# Side-chain swaps in a minibinder against CheX

The binder covers a mostly helical surface of CheX, a chemotaxis protein from Bacillaceae. A hydrophobic patch rich in methionine and phenylalanine runs from a helix into the adjoining loop, with polar and acidic side chains nearby. The 70-residue binder meets it with a helix and two strands. Every structure here is modelled, and every verdict on binding is a prediction from those models rather than a measurement.

Target sequence: MSTTVSNTLEDLHGSTIESIKQVLPIPHENITAPELRSELTCQFGVLVGITGSINGKVLYKSDVDFFSSVGELMFGMELEGDMLKSFAGELGNMISGGLCTNVFSKGMTIDITAPTIMEGNMSLSGFKEAIEIVMIFQGGKKLEIGLMID

Starting binder sequence: DLFRRLSRRQRRFVRFVRRLFGPRGATIELEALDDDVVLFVRPDPDLSVDIIFELDDDDGIRFVFRRRRR

Modelled complex:
């Protein structure tokens, strides 16, 4: 029984965090240690599938205000409703694209699926292994990241 | 045709920007910069604001800046 994060998940973890730092125009202040999970919950977020050397999923979850704040920094306007959801999906694409690039330097070749917007009270389970990380940004904003290997 | 040089993810992003700003009369242009493509957005002809993204040849999309020109 494993109580530690696999090497594969460690590589995904580092590569994802580096991509988030490169994509988001907000300075981070703290990053939690990865925590193993048997289930991930989500009220609002973006789910992106991973295929290739690894099969799994990545979940970027936060409150709506986080995504709106990032959009405002980039576009100078408040994004709402369907446009905000579309932007959240594009942000997930931007981060996950960087993840693909970063893991390639570690010997892994992956592709990502189109993003899925997650709303409501949803649970994800059935993965082989998962970790959750929280990134805390300036102003108390946070992004929760779930990395799942199938 | 610079749009056709873009990856699937990069084209999806450009379409999102066009949907966001197109109805507002924004200028949205793609320009080559070495091996990269740069997306310029001027959201409103009456505003002195540039929004710039870099769409690199490795499928990347990077927010560069949003600034007033004057």
């Amino acid at each position: 029984m494993s109580t530690t994060v696999s090497n594969t998940l460690e590589d995904l973890h580092g590569s994802t965090i580096e991509s988030i730092k490169q994509v988001l125009p907000i300075p981070h202040e703290n990053i939690t240690a990865p925590e193993l999970r048997s289930e991930l919950t989500c009220q609002f977020g973006v789910l992106v599938g991973i295929t290739g050397s690894i099969n799994g999923k990545v979940l970027y979850k936060s409150d709506v205000d986080f995504f709106s704040s990032v959009g405002e920094l980039m576009f100078g306007m408040e994004l709402e409703g369907d446009m905000l959801k579309s932007f959240a999906g594009e942000l997930g694409n931007m981060i996950s694209g960087g993840l693909c690039t970063n893991v390639f330097s570690k010997g892994m070749t992956i592709d990502i699926t189109a993003p899925t917007i997650m709303e409501g009270n949803m649970s994800l389970s059935g993965f082989k292994e998962a970790i959750e990380i929280v990134m805390i940004f300036q102003g108390g904003k946070k992004l929760e990241i779930g990395l799942m290997i199938d | 045709d610079l749009f056709r040089r873009l990856s699937r993810r990069q084209r999806r992003f450009v379409r999102f920007v066009r949907r966001l700003f197109g109805p507002r009369g924004a200028t949205i242009e793609l320009e080559a910069l070495d091996d990269d493509v740069v997306l310029f957005v001027r959201p409103d002809p009456d505003l002195s604001v540039d929004i710039i993204f870099e769409l690199d040849d490795d499928d990347g999309i990077r927010f560069v800046f949003r600034r007033r020109r004057r």

At the start, binder Phe16, Leu20, Phe21, Ile51 and Phe53 gather around target Phe75, while binder Arg9 and Arg12 form salt bridges with target Asp111 and Glu90, respectively. All swaps are in the binder, and each variant is compared with the baseline, the best design so far.

## Variant 1: Asp59 to Gly, Arg62 to Leu

As a result of Asp59 to Gly and Arg62 to Leu, predicted affinity rises. Both sit in strand 4, where neither old residue holds a steady target contact. Gly59 makes none either, but Leu62 grazes target Gln22 and Val23, and binder Asp58 gains a hydrogen bond to target Thr101. Leucine may suit the nonpolar valine, and glycine may let the neighbouring loop adjust. Both swaps enter the baseline.

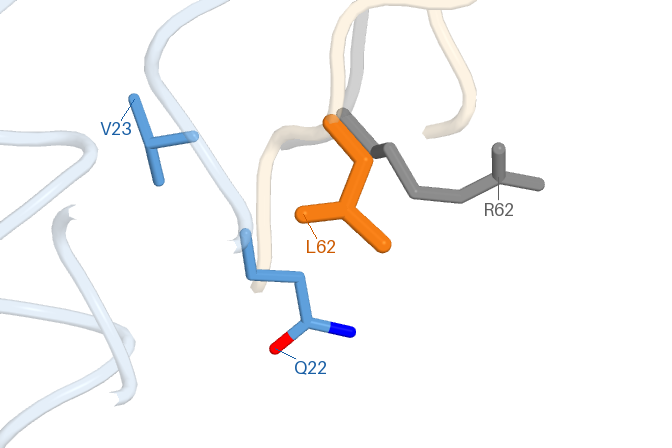
Arg62 to Leu beside target Gln22 and Val23, with the old side chain gray, the new one orange and target residues blue. Here and below, any dashes link polar atoms that lie close in one sampled model; the text follows the consensus of the predictions, so the two can differ.

## Variant 2: Phe53 to Leu, Phe63 to Met

Applied to the baseline, Phe53 to Leu with Phe63 to Met strongly disfavors predicted binding. Phe53, in strand 3, lies against target Met74 and Phe75, and Phe63, in strand 4, against target Pro25 and Met74. The variant cannot be placed reliably on CheX. Both replacements are hydrophobic, so ring shape may matter at one or both sites.

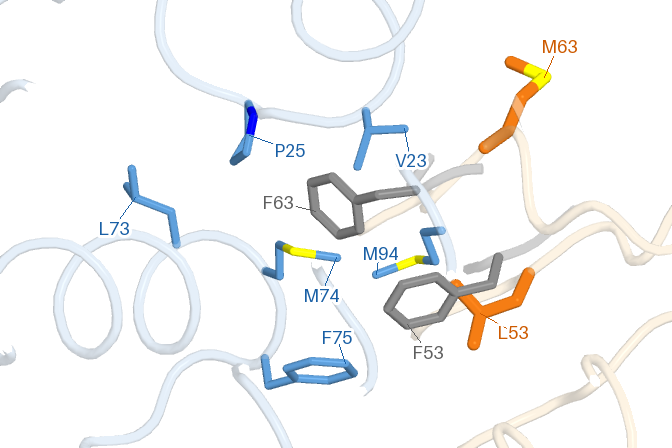
Phe53 to Leu and Phe63 to Met, with target Pro25, Met74, Phe75 and Met94.

## Variant 3: Arg19 to Lys, Phe53 to Met

The Arg19 to Lys, Phe53 to Met variant is predicted to be far less able to bind. In the helix, Lys19 keeps arginine's contact with target Met83 but drops its hydrogen bond to target Ser86. Met53 loses touch with target Met74 and Phe75, perhaps because a flexible chain fills the ring's space poorly. Binder Asp58 and Phe63 also release target Thr101 and Pro25, respectively.

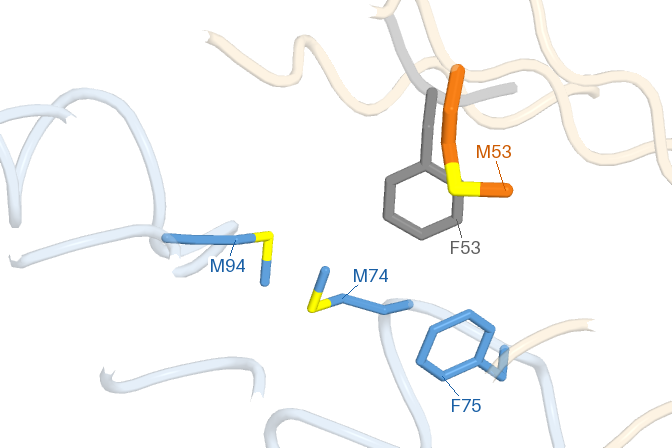
Phe53 to Met, with target Met74, Phe75 and Met94.

## Variant 4: Phe16 to Val, Phe21 to Arg

The way I read the prediction, Phe16 to Val with Phe21 to Arg is a large loss for binding. From the helix, Phe16 spans target Phe75, Met83, Ser86, Phe87 and Glu90, while Phe21 covers target Phe75 and Met77. No dependable complex emerges. Valine probably leaves a cavity, and arginine would bring charge onto a nonpolar surface.

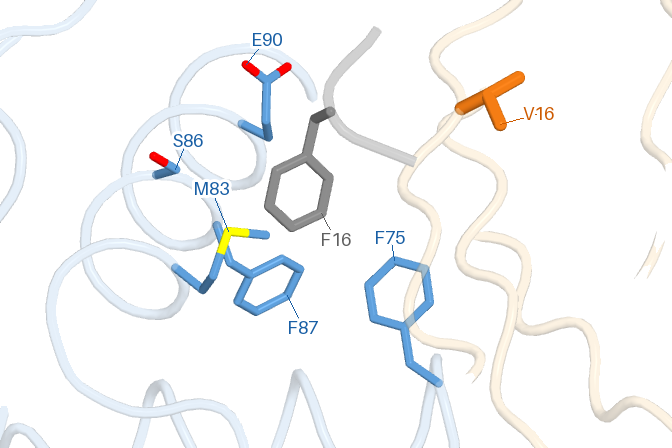
Phe16 to Val laid onto the baseline pose, with target Phe75, Met83, Ser86, Phe87 and Glu90.

## Variant 5: Gly59 to Asp, Phe65 to Arg

With Gly59 to Asp and Phe65 to Arg, predicted affinity falls sharply. Neither strand 4 position steadily touches CheX before or after, yet the binder shifts. Its Arg9 leaves target Asp111 and Ile112, and its Arg12 trades packing against target Glu90 for contacts with target Met94, Gly97 and Thr101. Contacts at the swapped sites do not explain this; an effect on the binder's fold is possible.

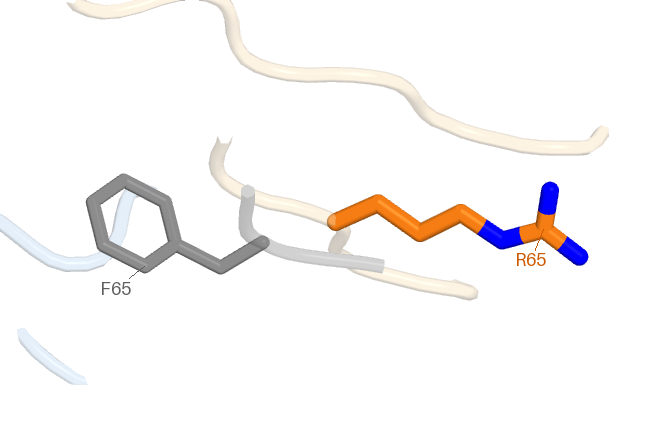
Phe65 to Arg, with the old binder laid onto the new pose and no target residue near enough to draw.

## Variant 6: Asp36 to His, Ile61 to Thr

On the baseline, Asp36 to His with Ile61 to Thr heavily disfavors modelled binding. Position 36, in strand 2, has no lasting target contact in either form. In strand 4, Ile61 rests on target Met94, whereas Thr61 only brushes target Gly98 and Thr101. Binder Phe53, Asp58 and Phe63 also lose contacts. A smaller, more polar side chain may be a poor partner for methionine.

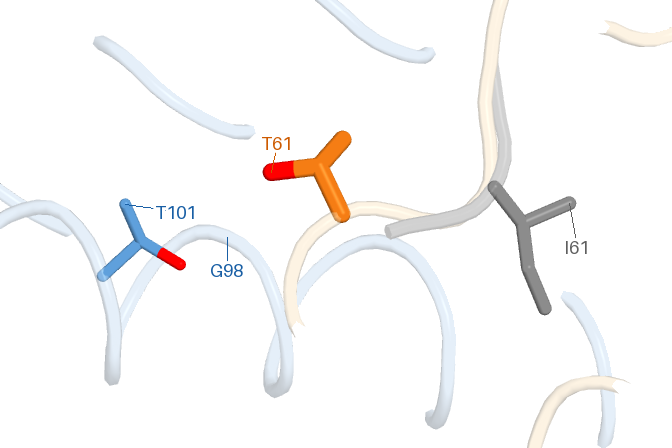
Ile61 to Thr near target Gly98 and Thr101, with the old binder laid onto the new pose.

## Variant 7: Phe53 to Tyr, Phe65 to Met

Phe53 to Tyr with Phe65 to Met is expected to leave the binder much less able to bind. Phe53 contacts target Met74 and Phe75, Phe65 has no steady partner on CheX, and the variant's placement is uncertain. Burying tyrosine's hydroxyl could be costly, though an indirect effect from position 65 is also plausible.

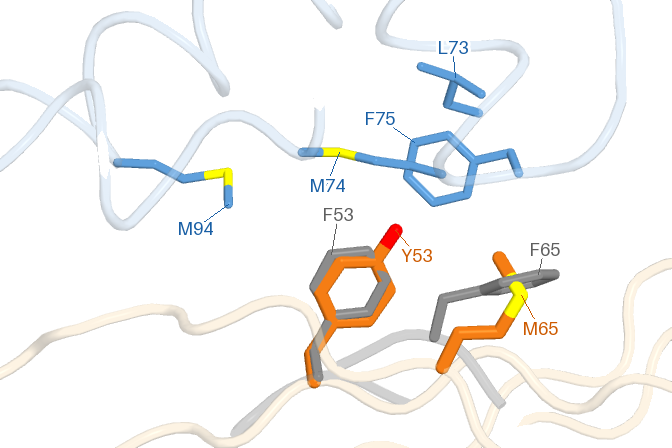
Phe53 to Tyr and Phe65 to Met laid onto the baseline pose, with target Leu73, Met74, Phe75 and Met94.

## Variant 8: Phe21 to Trp, Arg24 to Tyr

As I see it, Phe21 to Trp with Arg24 to Tyr is a large predicted loss for binding. Trp21 keeps target Phe75 and Met77 and adds Met83, while position 24 moves from target Met77 to Met83. The pose shifts: despite new contacts elsewhere, binder Arg9 loses target Asp111 and Ile112, and binder Arg12 stops packing against target Glu90. The bulky rings may push the helix out of its seat.

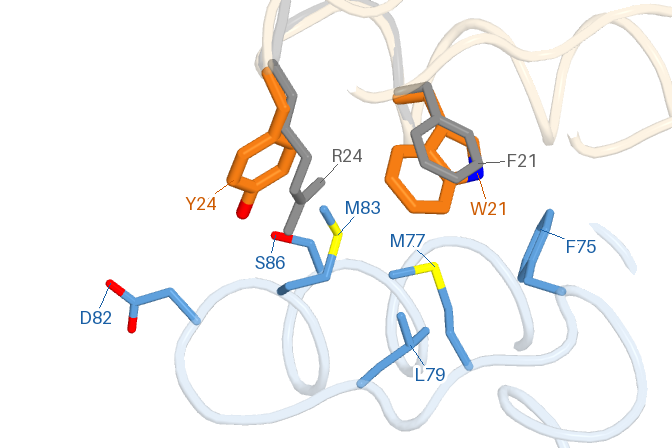
Phe21 to Trp and Arg24 to Tyr near target Phe75, Met77 and Met83, with the old binder laid onto the new pose.

## Variant 9: Arg12 to Asn, Phe53 to Arg

As a result of Arg12 to Asn and Phe53 to Arg, much predicted affinity is lost. Arg12, in the helix, pairs with target Glu90 and leans on target Pro115. The variant finds no convincing position. Short, neutral asparagine cannot replace the salt bridge, and Arg53 would likely put charge against target Met74 and Phe75.

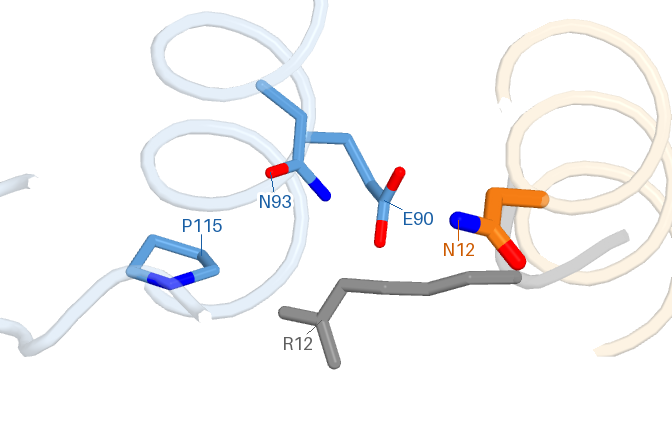
Arg12 to Asn, with target Glu90, Asn93 and Pro115.

## Variant 10: Arg9 to Lys, Ile51 to Val

Applied together, Arg9 to Lys and Ile51 to Val strongly disfavor computed binding. Arg9 reaches from the helix to target Asp111 and Ile112, and Ile51 from strand 3 to target Phe75. Although both swaps are conservative, no reliable pose remains. Each trims a side chain, so reach may matter at either site.

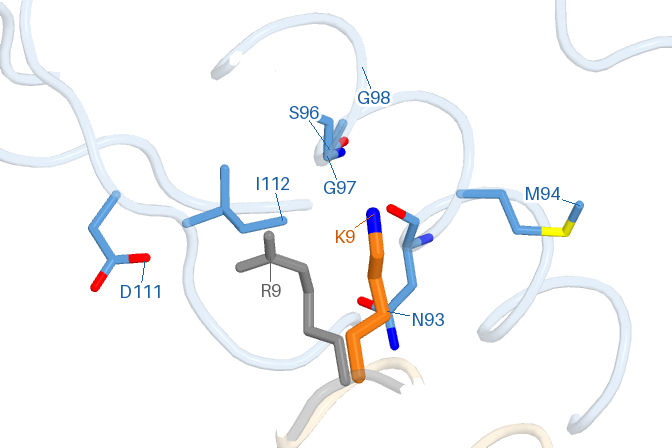
Arg9 to Lys laid onto the baseline pose, with target Asn93, Asp111 and Ile112.

## Variant 11: Leu20 to Lys, Ile51 to Met

The Leu20 to Lys, Ile51 to Met variant is predicted to bind far less well. Leu20, in the helix, nests among target Phe75, Met77, Leu79 and Met83, and Ile51 touches the same phenylalanine. The new complex is too uncertain to read. Lysine's charge probably fits badly in this oily hollow, although Met51 may contribute.

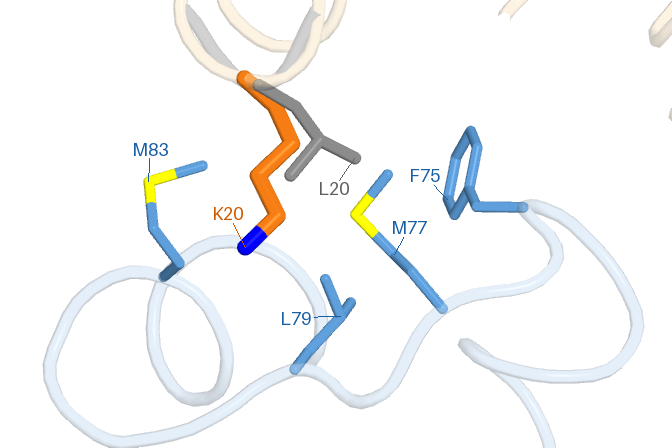
Leu20 to Lys laid onto the baseline pose, with target Phe75, Met77, Leu79 and Met83.

## Variant 12: Leu20 to Ile, Phe53 to Ser

I read Leu20 to Ile with Phe53 to Ser as a major loss for predicted binding. Both old residues help enclose target Phe75, and the variant has no trustworthy placement. Isoleucine branches nearer the backbone and may fit leucine's hollow differently, while small, polar serine would likely uncover part of the hydrophobic patch.

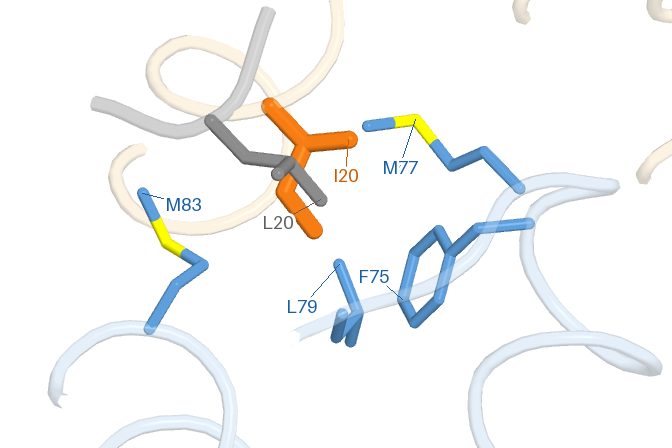
Leu20 to Ile, with target Phe75, Met77, Leu79 and Met83.

## Variant 13: Asp56 to Phe, Gly60 to Arg

As a result of Asp56 to Phe and Gly60 to Arg, predicted affinity is gained. Position 56, in strand 3, has no steady target contact before or after. In strand 4, Arg60 lies against target Gly98 and Thr101, which glycine does not reach, and binder Leu62 settles onto target Val23. Arginine's long chain may cover the open surface over the target glycine, though its share of the gain is not isolated. Both swaps join the baseline.

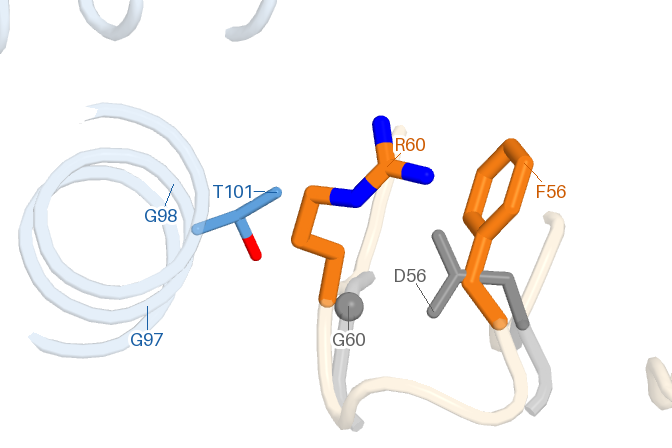
Asp56 to Phe and Gly60 to Arg, with target Gly97, Gly98 and Thr101.

## Variant 14: Phe21 to Tyr, Phe63 to Val

Applied to the new baseline, Phe21 to Tyr with Phe63 to Val strongly disfavors predicted binding. Tyr21 retains target Phe75 and Met77 and adds a hydrogen bond to that phenylalanine's backbone. Val63, however, loses target Pro25 and Met74. Binder Phe53 also leaves target Met74 and Met94, and binder Arg66 leaves target Phe75. The lost packing seems to outweigh the new bond.

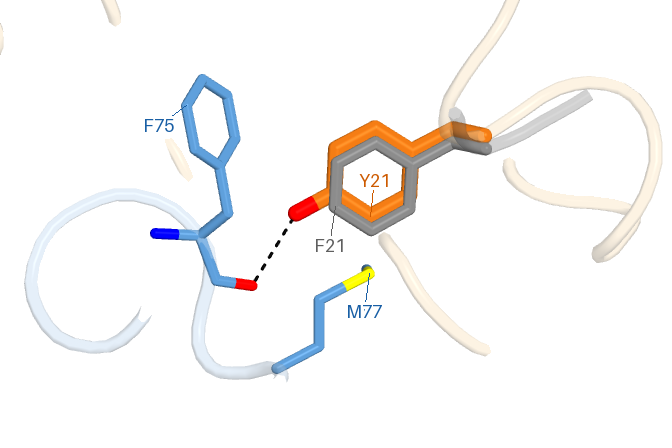
Phe21 to Tyr, with target Phe75 and Met77.

## Variant 15: Arg9 to Asn, Phe13 to Arg

Arg9 to Asn with Phe13 to Arg is expected to leave the binder far less able to bind. In this baseline's helix, Arg9 touches target Asn93 and Ile112, and Phe13 touches target Phe75 and Glu90. No credible pose results. Asparagine may be too short, and any attraction between Arg13 and the target glutamate apparently fails to compensate.

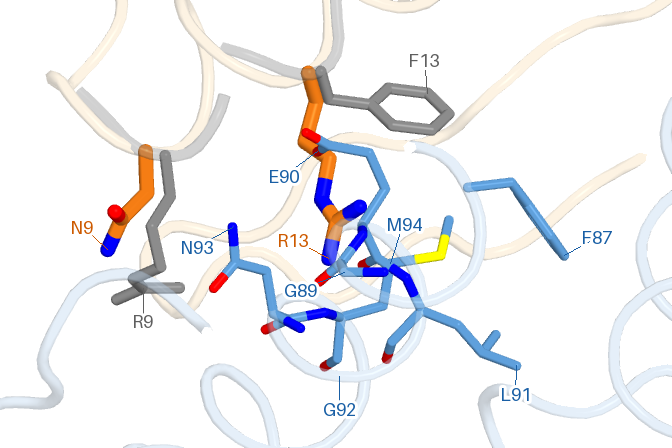
Arg9 to Asn and Phe13 to Arg laid onto the baseline pose, with target Glu90, Asn93 and Met94.

## Variant 16: Ile61 to Trp, Leu62 to Lys

To my eye, Ile61 to Trp with Leu62 to Lys is a large loss for modelled binding. Trp61 only skims target Met94, where isoleucine sits firmly, and Lys62 gives up target Gln22 and Val23. Binder Arg60 exchanges target Thr101 for a hydrogen bond to target Gln22, and binder Phe53 loses target Met94. Added bulk, added charge or both may unsettle strand 4.

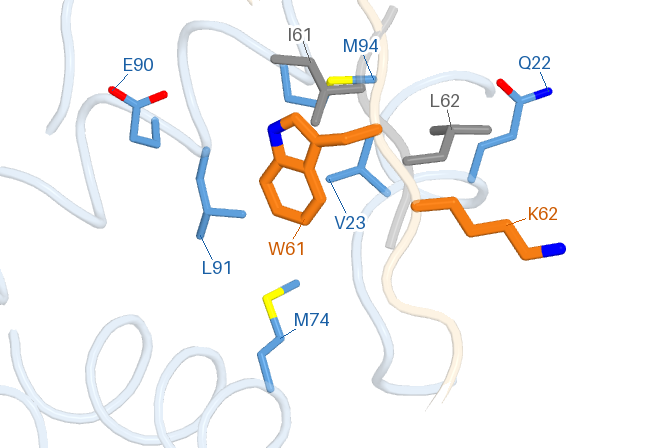
Ile61 to Trp and Leu62 to Lys, with target Gln22, Val23 and Met94.

## Variant 17: Asp58 to Tyr, Leu62 to Trp

With Asp58 to Tyr and Leu62 to Trp, computed affinity drops steeply. In the loop, Tyr58 replaces the hydrogen bond to target Thr101 with glancing contacts at target Gly97, Gly98, Cys100 and Thr101. Trp62 loses target Gln22 and Val23, and binder Arg60 loses target Gly98. These larger rings apparently fit this edge less closely.

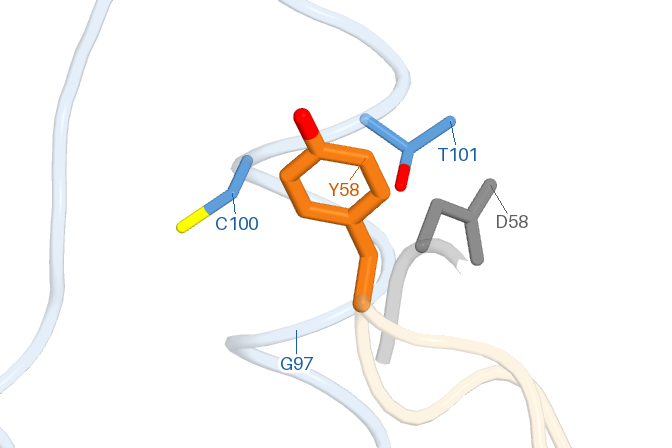
Asp58 to Tyr near target Gly97, Cys100 and Thr101, with the old binder laid onto the new pose.

## Variant 18: Phe13 to Glu, Asp58 to Pro

On the baseline, Phe13 to Glu with Asp58 to Pro greatly disfavors predicted binding. The variant cannot be positioned with confidence. Glu13 removes a ring from target Phe75 and may repel target Glu90, while proline's side chain cannot hydrogen-bond to target Thr101 as aspartate can.

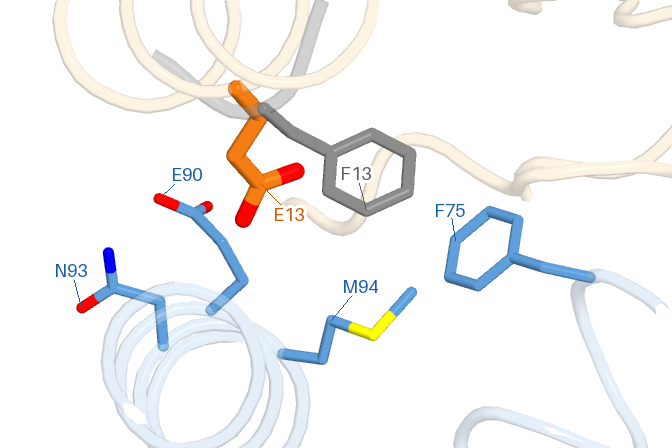
Phe13 to Glu laid onto the baseline pose, with target Phe75, Glu90, Asn93 and Met94.

## Variant 19: Leu62 to Arg, Phe63 to His

The Leu62 to Arg, Phe63 to His variant is predicted to be less able to bind. Arg62 loses target Gln22 and Val23. His63 gives up target Pro25 but stays against target Met74 and hydrogen-bonds to its backbone, while binder Arg66 loses its bond to the backbone of target Leu73. Keeping a ring at position 63 may help explain why this loss is milder than the others.

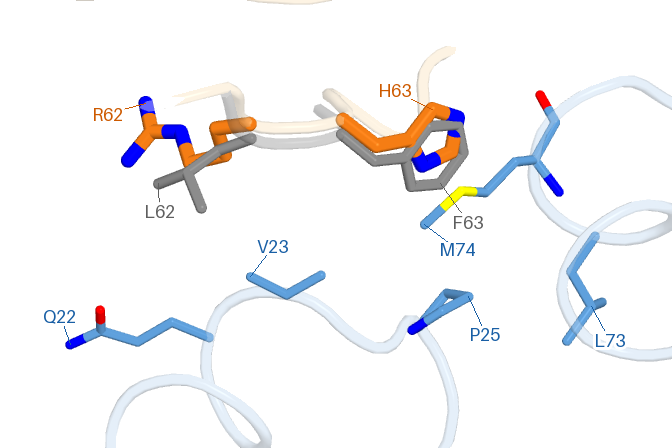
Leu62 to Arg and Phe63 to His, with target Gln22, Val23, Pro25, Leu73 and Met74.

## What CheX wants from a binder

The best design is variant 13, which carries Asp56 to Phe, Asp59 to Gly, Gly60 to Arg and Arg62 to Leu. It is predicted to bind far better than the start, with a confidently modelled interface.

Final binder sequence: DLFRRLSRRQRRFVRFVRRLFGPRGATIELEALDDDVVLFVRPDPDLSVDIIFELFDDGRILFVFRRRRR

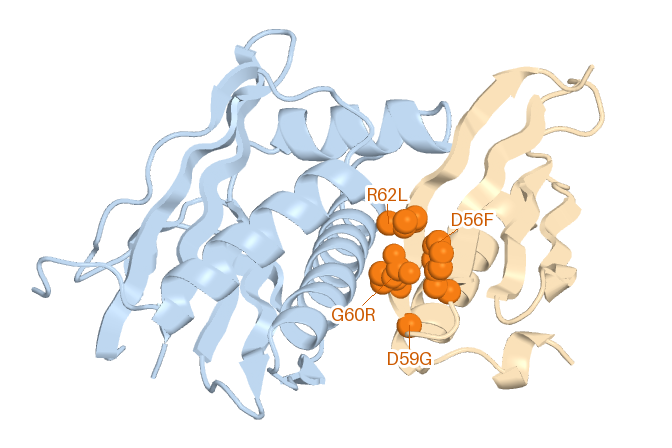
The final complex, with the target pale blue, the binder pale orange and side chains that differ from the start as orange spheres.

The predictions favor a closely fitted hydrophobic core around target Phe75 and the nearby methionines. Binder Phe13, Phe16, Leu20 and Phe21 supply it from the helix, and Ile51, Phe53, Ile61 and Phe63 from the strands. Because every variant pairs two swaps, preferences at single positions remain inferences.

At the rim, the predictions favor long arginines: binder Arg9 at target Ile112, Arg12 at target Glu90, Arg19 at target Ser86, and Arg60 over target Gly98 and Thr101. They also favor a hydrogen-bonding aspartate at binder position 58, glycine beside it, and a medium-sized hydrophobe, leucine, at 62 against target Gln22 and Val23.

They argue against putting charge into the core, shrinking its rings or adding bulk at its edges. Even conservative swaps accompany large predicted losses, and a new hydrogen bond is not favored when it comes at the price of existing packing.